User: The target is a bacterial PqqD family protein: MSSPSTPAGRPSAPGKRYVARSKQVAARRLGDEVMIMVGSEATVYTLNEVAAAIWEEADGVTPLDEIVQQRICREFDVAPAAALEDALALVEELAGHGVLIVSDTPIAQNNPPAAPEKEPG

The starting nanobody, numbered sequentially along its chain: DVQLVESGGGSVQAGGSLRLSCAASGKTSGLYAMGWFRQAPGKEREGVAAGRVSGSSTYYADSVKGRFTVSLDNAENTVYLQMNSLKPEDTALYYCAARRSLGLLGLRPSEYDYWGQGTQVTVSS

Here is the predicted structure of the unmutated complex.
Amino acid sequence: MSSPSTPAGRPSAPGKRYVARSKQVAARRLGDEVMIMVGSEATVYTLNEVAAAIWEEADGVTPLDEIVQQRICREFDVAPAAALEDALALVEELAGHGVLIVSDTPIAQNNPPAAPEKEPG
Amino acid sequence: DVQLVESGGGSVQAGGSLRLSCAASGKTSGLYAMGWFRQAPGKEREGVAAGRVSGSSTYYADSVKGRFTVSLDNAENTVYLQMNSLKPEDTALYYCAARRSLGLLGLRPSEYDYWGQGTQVTVSS
């Protein structure tokens, strides 16, 4: 048995997704929307007010289903039954554009993201 | 800079089926979602169904779930609405709409930037 199947201290919540804002973007709020510019490209993405709220809550440690339930369904007129499924598709698309980072486990955001490399082993 | 043209409307008896089509032309790159809205005489425009242009995500009004299916042909920038088990309450002018902003699929008309002229669907009892 060459590897343990479960790392100690790691959350194991099947179906949970965690989202963090990419550090390789520039963001500017324009009214209720957020404009995202990715890297040095001229590509600009417009997040409407609901997606902007997900973007603002994307701290790497709050599960996406909690963001949807606690912020989006309560603050916007979005039906809960379909909202999480749609939110998963949205965050995957944003991750594909380099706007968000999506993971099955919490993403370390309270330290500098280079903490693993800046904490020499 | 996007034009939407609906087709496929008509008259059917209750229980029947129709398939609507909406072709987008012009500057269609960057469209995020397309969908269908309807307006019956004396009523406000209401959302029916929407789908993401990229991917397979869809969203439906409760009144049409299980009866209507929205689908998209990404290569042709065309959205379809398959309407089964039609009821007289489905009688309305059906509009195609499209939007560029990223977000959850919603059925609020204010989220959509481009609109077609509409195609009439009439369901008789």
């Amino acid at each position: 048995m060459s590897s343990p199947s479960t790392p100690a201290g790691r959350p194991s919540a099947p179906g949970k997704r965690y989202v963090a804002r990419s550090k390789q973007v520039a963001a500017r709020r324009l009214g209720d929307e957020v404009m995202i510019m990715v890297g040095s490209e001229a590509t600009v993405y417009t997040l409407n007010e609901v997606a902007a709220a997900i973007w603002e809550e994307a701290d790497g440690v709050t599960p996406l289903d909690e963001i949807v339930q606690q912020r989006i369904c309560r603050e916007f007129d979005v039906a809960p039954a379909a909202a999480l499924e749609d939110a998963l598709a949205l965050v995957e698309e944003l991750a594909g554009h380099g706007v968000l980072i999506v993971s099955d486990t919490p993403i370390a955001q309270n330290n500098p993201p280079a903490a693993p490399e800046k904490e020499p082993g | 800079d996007v034009q939407l043209v609906e087709s496929g409307g008509g008259s059917v008896q209750a229980g029947g089926s129709l398939r609507l089509s909406c072709a987008a032309s012009g500057k269609t790159s960057g469209l995020y979602a397309m969908g269908w809205f309807r307006q019956a005489p004396g009523k406000e425009r209401e959302g029916v169904a929407a789908g993401r242009v990229s991917g397979s995500s869809t969203y439906y009004a409760d009144s049409v779930k299980g009866r209507f299916t929205v689908s998209l042909d990404n290569a042709e920038n065309t959205v379809y609405l398959q309407m089964n088990s039609l009821k007289p309450e489905d009688t309305a002018l059906y509009y195609c709409a499209a939007r560029r902003s990223l977000g959850l699929l919603g059925l609020r008309p204010s989220e959509y930037d481009y609109w077609g002229q509409g195609t009439q669907v009439t369901v008789s009892s």

Advisor: All structures and binding outcomes here are computed, not measured.

User: What does Arg99→Leu do in the binder's CDR3?

Advisor: Predicted binding is much weaker. Arg99 only grazes the target's Asn48, yet the mutant cannot be placed on the target with confidence. So slight a contact does not explain the loss, and the starting design remains the incumbent.

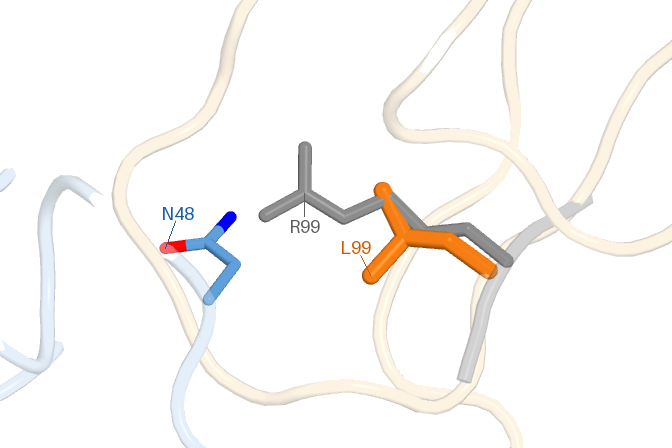
Arg99→Leu beside Asn48, with the old side chain gray, the new one orange and target residues blue. These views use one predicted model apiece and draw its polar contacts as dashes; the description keeps to bonds found in a majority of the models.

User: What about Tyr32→His in CDR1, with Leu104→Glu and Leu105→Val in CDR3?

Advisor: This mutant is a far poorer predicted binder, with no dependable placement. In the incumbent, Tyr32 rests against the target's Glu93, Leu105 against Asp86, and Leu104 among Val50, Asp86, Ala87 and Leu90. A carboxylate probably suits that largely nonpolar site badly, especially beside an aspartate, but the three effects cannot be separated.

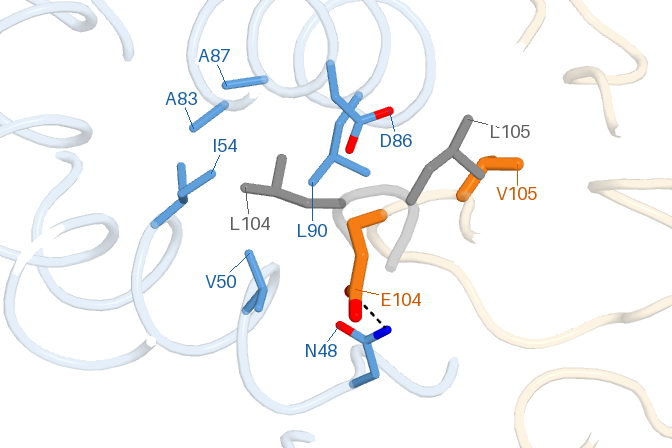
Leu104→Glu and Leu105→Val, with target residues including Val50, Asp86, Ala87 and Leu90.

User: And Gly103→Ile, also in CDR3?

Advisor: It is predicted to diminish binding sharply. Gly103 lightly brushes the target's Asn48, Ala51 and Leu90, while the mutant has no reliable bound arrangement. There may be too little room for a branched side chain.

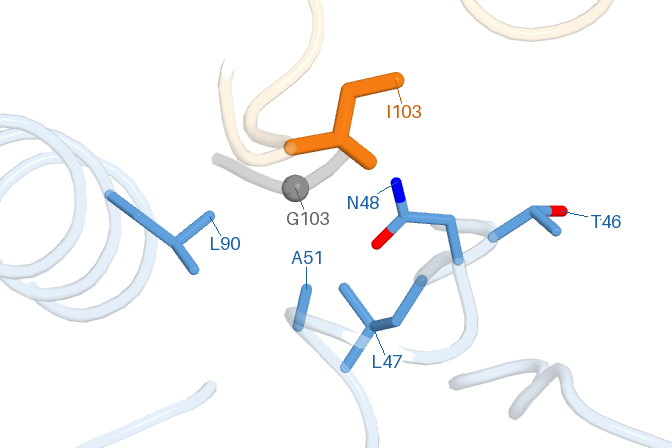
Gly103→Ile near the target's Asn48, Ala51 and Leu90.

User: How does Ser54→Tyr in CDR2 fare?

Advisor: The modelled interface deteriorates greatly. Ser54 lies just within reach of the target's Glu93, and with tyrosine the position of the binder becomes uncertain. The ring may crowd this spot, although the original contact is too faint to establish that.

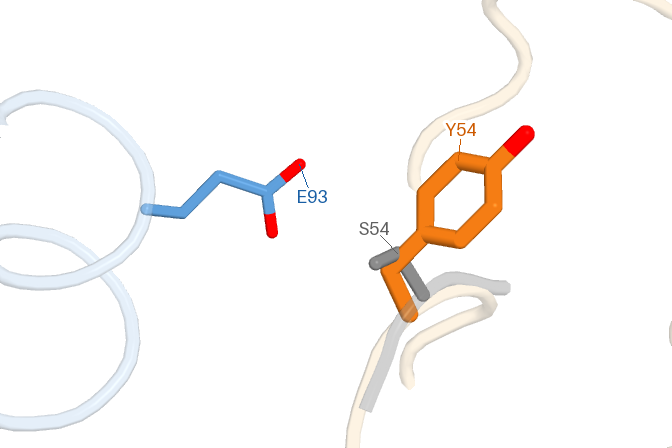
Ser54→Tyr next to the target's Glu93.

User: What happens with Gly103→Asn?

Advisor: Predicted binding is much weaker, and again no trustworthy complex emerges. A polar side chain does as badly as a nonpolar one. That suggests glycine's small size or backbone freedom is what matters next to the target's Asn48, Ala51 and Leu90.

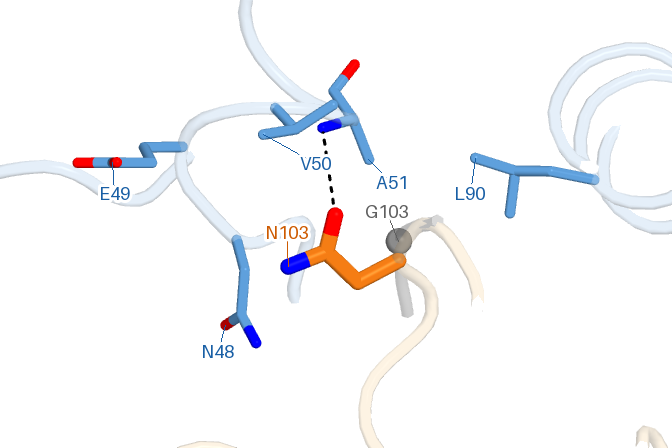
Gly103→Asn among the target's Asn48, Val50, Ala51 and Leu90.

User: What does Ser56→Arg in CDR2 do?

Advisor: It gives a better predicted binder, which becomes the incumbent. Ser56 makes no lasting contact, whereas arginine lies along the target's Glu92 and Glu93 and forms a salt bridge with the latter. The binder's Ser54 also gains a hydrogen bond to Glu93, and its Arg52 now meets Leu90 and Glu93. A long, positive side chain plausibly suits this acidic stretch.

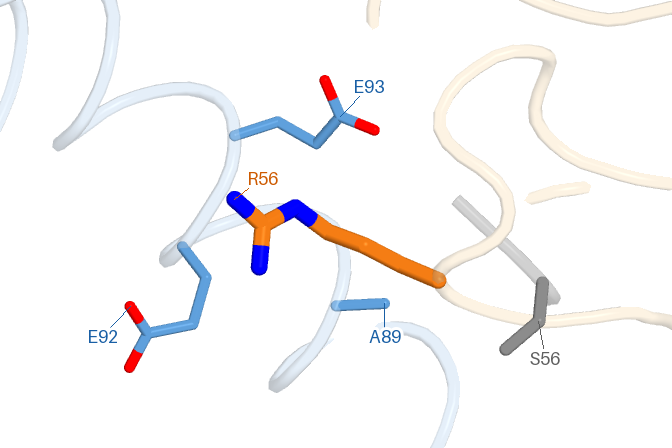
Ser56→Arg with the target's Ala89, Glu92 and Glu93.

User: Keeping Arg56, what about Leu102→Ile, Gly106→Ile and Arg108→Pro, all in CDR3?

Advisor: The modelled interface improves, and all three are carried forward. Ile102 keeps leucine's contacts with the target's Tyr45, Leu47 and Leu94, along with the backbone hydrogen bonds to Thr46 and Asn48, and it now also rests on Thr46. Where Gly106 had no stable partner, Ile106 covers the target's Val78, Ala82 and Ala83, and its backbone hydrogen-bonds to Asp86. Pro108 trades a salt bridge with Glu49 for contact with the target's Phe76.

Elsewhere, the target's Glu93 gains a hydrogen bond from Tyr32 and a salt bridge from Arg52, while the binder's Arg52 and Arg56 shed some packing. Burying more nonpolar surface is a likely benefit, but no single substitution can take the credit.

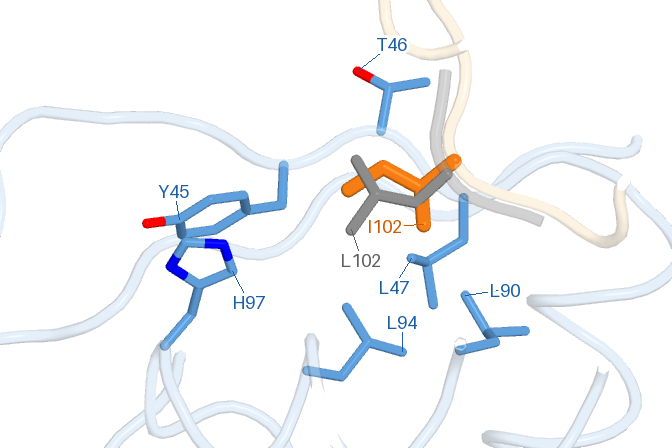
Leu102→Ile with target residues including Tyr45, Thr46, Leu47 and Leu94.

User: On that incumbent, how do Gly103→Ile, Leu104→His and Ile106→Trp fare?

Advisor: Together they are predicted to diminish binding greatly, and the complex cannot be modelled convincingly. Leu104 normally sits among the target's Val50, Ile72, Asp86, Ala87 and Leu90, and Ile106 covers the Val78 patch. Rings might fit either site poorly, but Gly103→Ile was already very damaging alone and could account for the result.

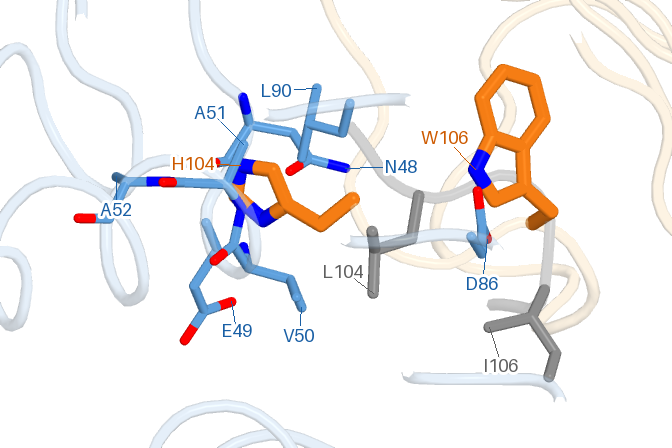
Leu104→His and Ile106→Trp, with the mutant laid onto the earlier design's pose, near the target's Val50, Asp86 and Leu90.

User: What about Tyr32→Arg, Ile102→Leu and Leu104→Gly?

Advisor: Predicted binding is far weaker. Arg32 meets the target's Tyr45 instead of hydrogen-bonding to Glu93. Leu102 keeps its backbone bond to Thr46 but not to Asn48, and Gly104 only skims the pocket that leucine filled. The binder's Leu105, Ile106 and Leu107 lose contacts too. Emptying the pocket is a plausible cause, though it is not tested separately.

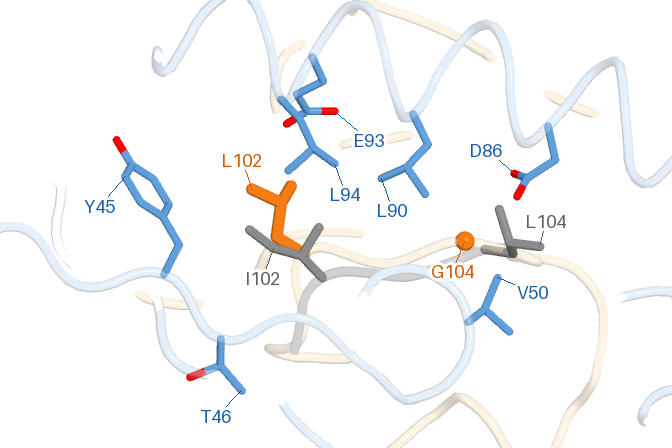
Ile102→Leu and Leu104→Gly, with target residues including Tyr45, Thr46, Val50 and Leu90.

User: And Tyr32→Ile by itself?

Advisor: That mutant is a poorer predicted binder. Tyrosine's hydrogen bond to the target's Glu93 gives way to a glancing contact. Isoleucine is shorter and has no hydroxyl, so it probably cannot engage the carboxylate. Tyr32 stays.

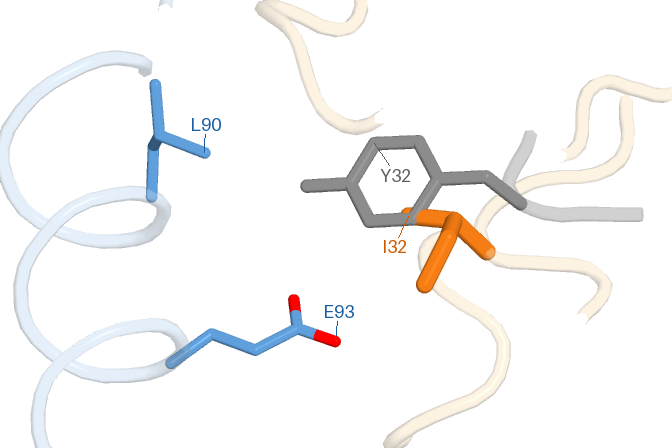
Tyr32→Ile beside the target's Leu90 and Glu93.

User: What does Arg99→Leu do in the present incumbent?

Advisor: Here it is predicted to boost binding greatly, and the mutant becomes the incumbent. Both side chains merely graze the target's Asn48, and the binder's Arg52 even loses its salt bridge to Glu93, so the contacts do not explain the gain. The same substitution was very harmful in the starting design. Its effect evidently depends on the intervening changes, perhaps through the shape of CDR3.

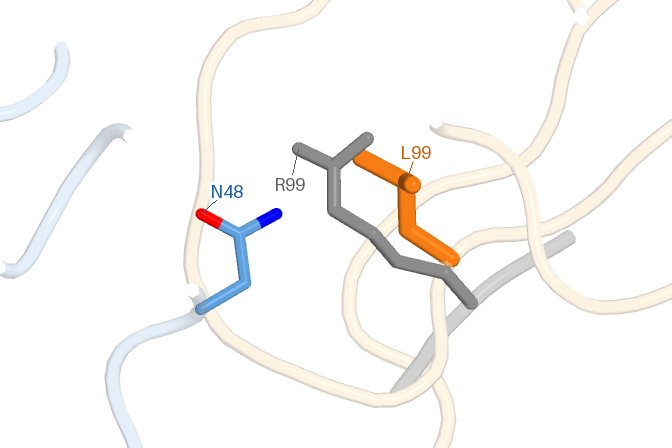
Arg99→Leu next to the target's Asn48.

User: With Leu99 in place, what about Arg100→Gln in CDR3?

Advisor: Predicted binding is essentially unchanged, so the incumbent keeps Arg100. Arginine forms a salt bridge with the target's Glu33, while glutamine finds no regular partner. The bridge seems to contribute little, as is common when water competes for the charges.

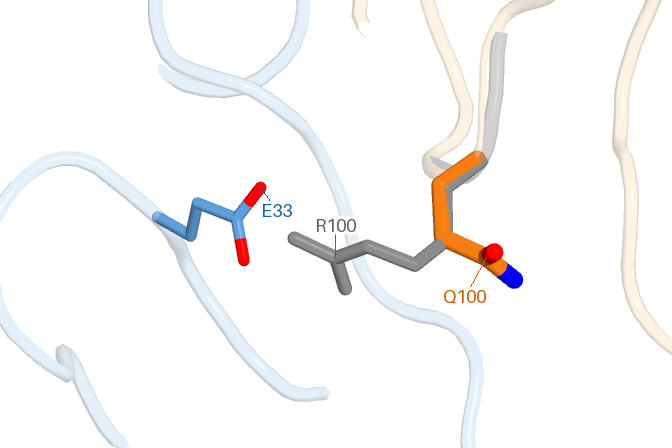
Arg100→Gln and the target's Glu33.

User: How does Leu105→Tyr fare?

Advisor: The modelled interface deteriorates markedly. Tyrosine keeps both the backbone hydrogen bond to the target's Asp86 and the packing against it. However, the binder's Ile106 gives up Val78 while gaining contact with Asp86, and its Ser54 loses the hydrogen bond to Glu93. The larger ring may unsettle its neighbours, although these shifts only partly explain so large a drop.

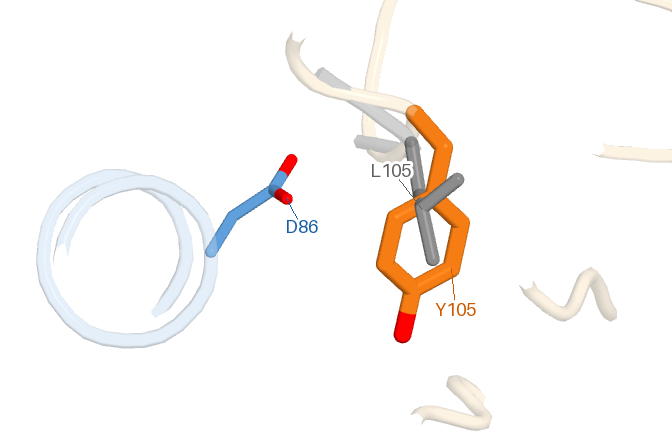
Leu105→Tyr against the target's Asp86.

User: What happens with Tyr32→Ile, Ile102→Arg and Leu104→Arg?

Advisor: The result is a much poorer predicted binder with no credible placement. In the incumbent, Ile102 lies against the target's Tyr45, Leu47, Leu90 and Leu94, and Leu104 reaches Val50, Ile54 and Ile72. Burying charges in such nonpolar sites is probably costly, but Tyr32→Ile also hurts alone, so the blame cannot be apportioned.

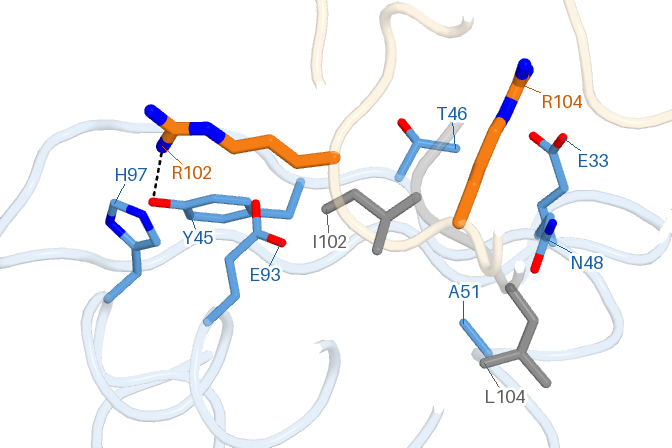
Ile102→Arg and Leu104→Arg, with target residues including Glu33, Tyr45, Asn48 and Glu93.

User: And Leu107→Phe in CDR3?

Advisor: Predicted binding is weaker. Leucine touches the target's Val50 and Phe76, whereas phenylalanine keeps Val50 but exchanges Phe76 for the polar Asn48. The binder's Arg52 regains its salt bridge to Glu93 and its Ile106 meets Asp86, without making up the difference. Leucine's shape seems to fit this nonpolar corner better than a flat ring.

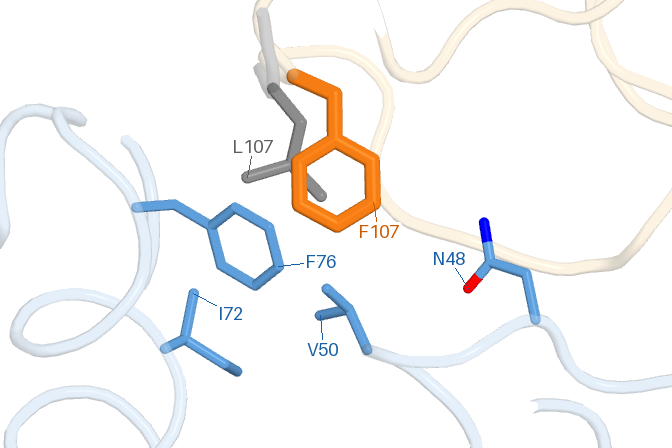
Leu107→Phe among the target's Asn48, Val50, Ile72 and Phe76.

User: What does Ile102→His do?

Advisor: The modelled interface is about as good as before, and Ile102 is retained. Histidine still lies against the target's Tyr45, Leu47, Leu90 and Leu94 and preserves the backbone hydrogen bonds with Thr46 and Asn48. It replaces packing against Thr46 with another hydrogen bond to that residue's backbone, and the binder's Arg52 gains one to the backbone of Asp86. The site apparently accepts some polarity if the backbone pairing survives.

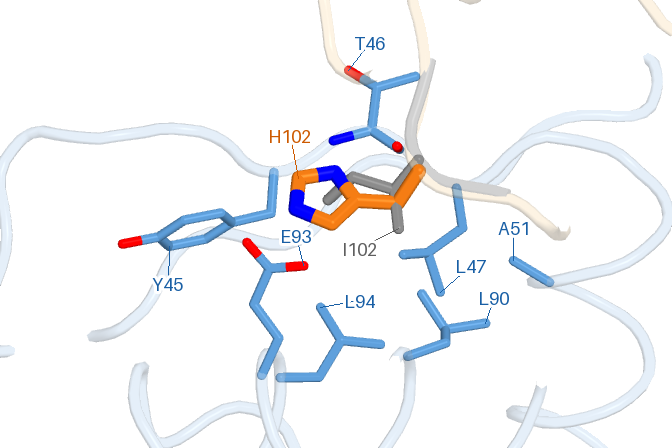
Ile102→His with target residues including Tyr45, Thr46, Leu47 and Leu94.

User: What about Tyr32→Phe, Leu99→Arg and Pro108→Arg?

Advisor: This combination is predicted to diminish binding severely. Phe32 lacks the hydroxyl that bonded to the target's Glu93, Arg99 grazes Asn48 as leucine did, and Arg108 hardly reaches Phe76. The binder's Ser101 loses hold of Glu33 and Thr46, though its Arg52 and Glu111 gain contacts. Undoing the beneficial Leu99 could explain much of the loss, so the shares of the other two are unclear.

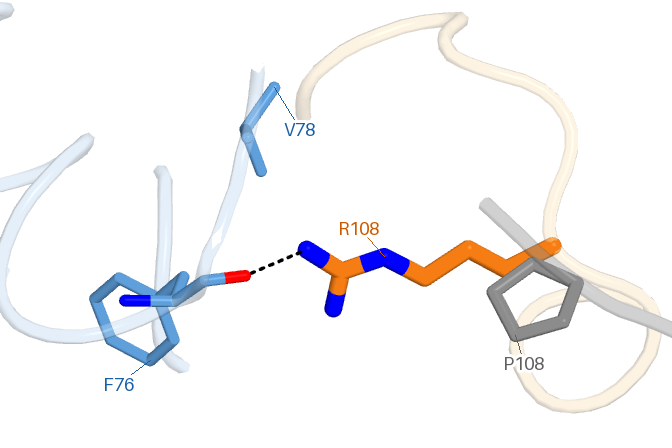
Pro108→Arg near the target's Phe76 and Val78, with the old binder laid onto the new pose.

User: And Leu104→His alone?

Advisor: Predicted binding is far weaker. Histidine keeps contact with the target's Ile72, Asp86 and Ala87 and adds a hydrogen bond to the backbone of Ala83, but it abandons Val50, Ile54 and Leu90. The binder's Ile106 also loses its backbone bond to Asp86, and its Ser54 the bond to Glu93. A polar ring appears to be a poor replacement for leucine in this pocket, consistent with the heavy losses in every other mutant that alters position 104.

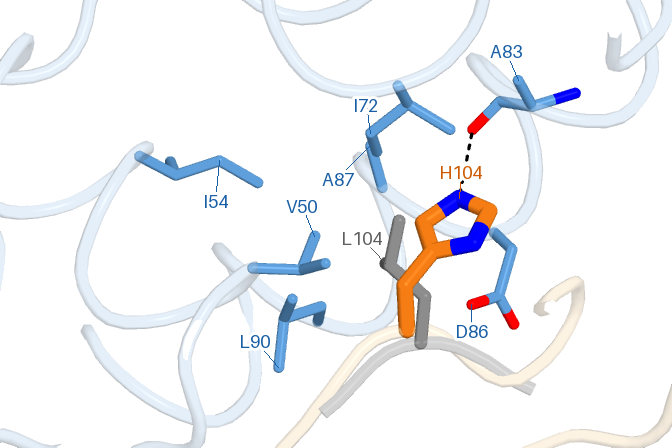
Leu104→His with target residues including Val50, Ile54, Ile72, Ala83 and Leu90.

User: Which design is best overall?

Advisor: It is the incumbent carrying Ser56→Arg, Arg99→Leu, Leu102→Ile, Gly106→Ile and Arg108→Pro. It is a far better predicted binder than the starting design, and its interface is modelled with confidence.

Its sequence is: DVQLVESGGGSVQAGGSLRLSCAASGKTSGLYAMGWFRQAPGKEREGVAAGRVSGRSTYYADSVKGRFTVSLDNAENTVYLQMNSLKPEDTALYYCAALRSIGLLILPPSEYDYWGQGTQVTVSS

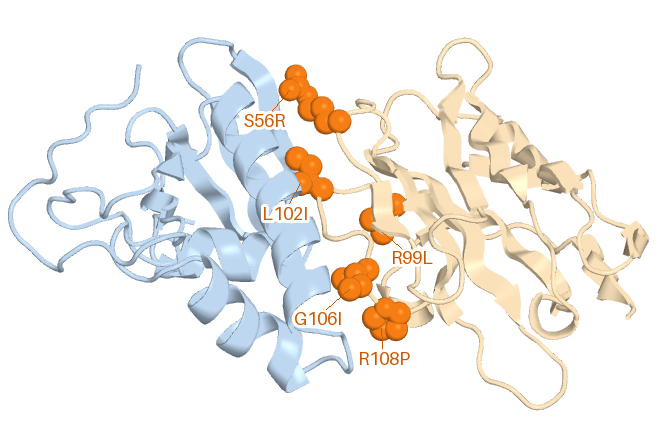
The whole final complex, with the target pale blue, the binder pale orange and the side chains that differ from the start as orange spheres.

User: So what does this target want from a binder?

Advisor: The predictions favor a largely nonpolar CDR3 held by backbone hydrogen bonds. The binder's Leu104 fills the pocket formed by the target's Val50, Ile54, Ile72, Ala87 and Leu90, with glycine preferred just before it at 103. Binder position 102 pairs with the backbone of Thr46 and Asn48 and accepts isoleucine or histidine. The backbones of Leu105 and Ile106 bond to the target's Asp86, while Ile106, Leu107 and Pro108 cover its surface around Phe76 and Val78, although Ile106 and Pro108 are only shown to help as part of a group.

Along the target's acidic helical face, the predictions favor hydrogen-bond donors and positive charge: the binder's Tyr32, Ser54 and Arg56 at Glu93, and its Arg52 at Asp86. The salt bridge from Arg100 looks dispensable, and leucine at 99 helps only in the remodelled binder.

The changes to avoid, according to the predictions, are added side chains at binder position 103, polar or charged residues or glycine at 104, aromatic rings at 54, 105 and 107, and loss of the tyrosine at 32.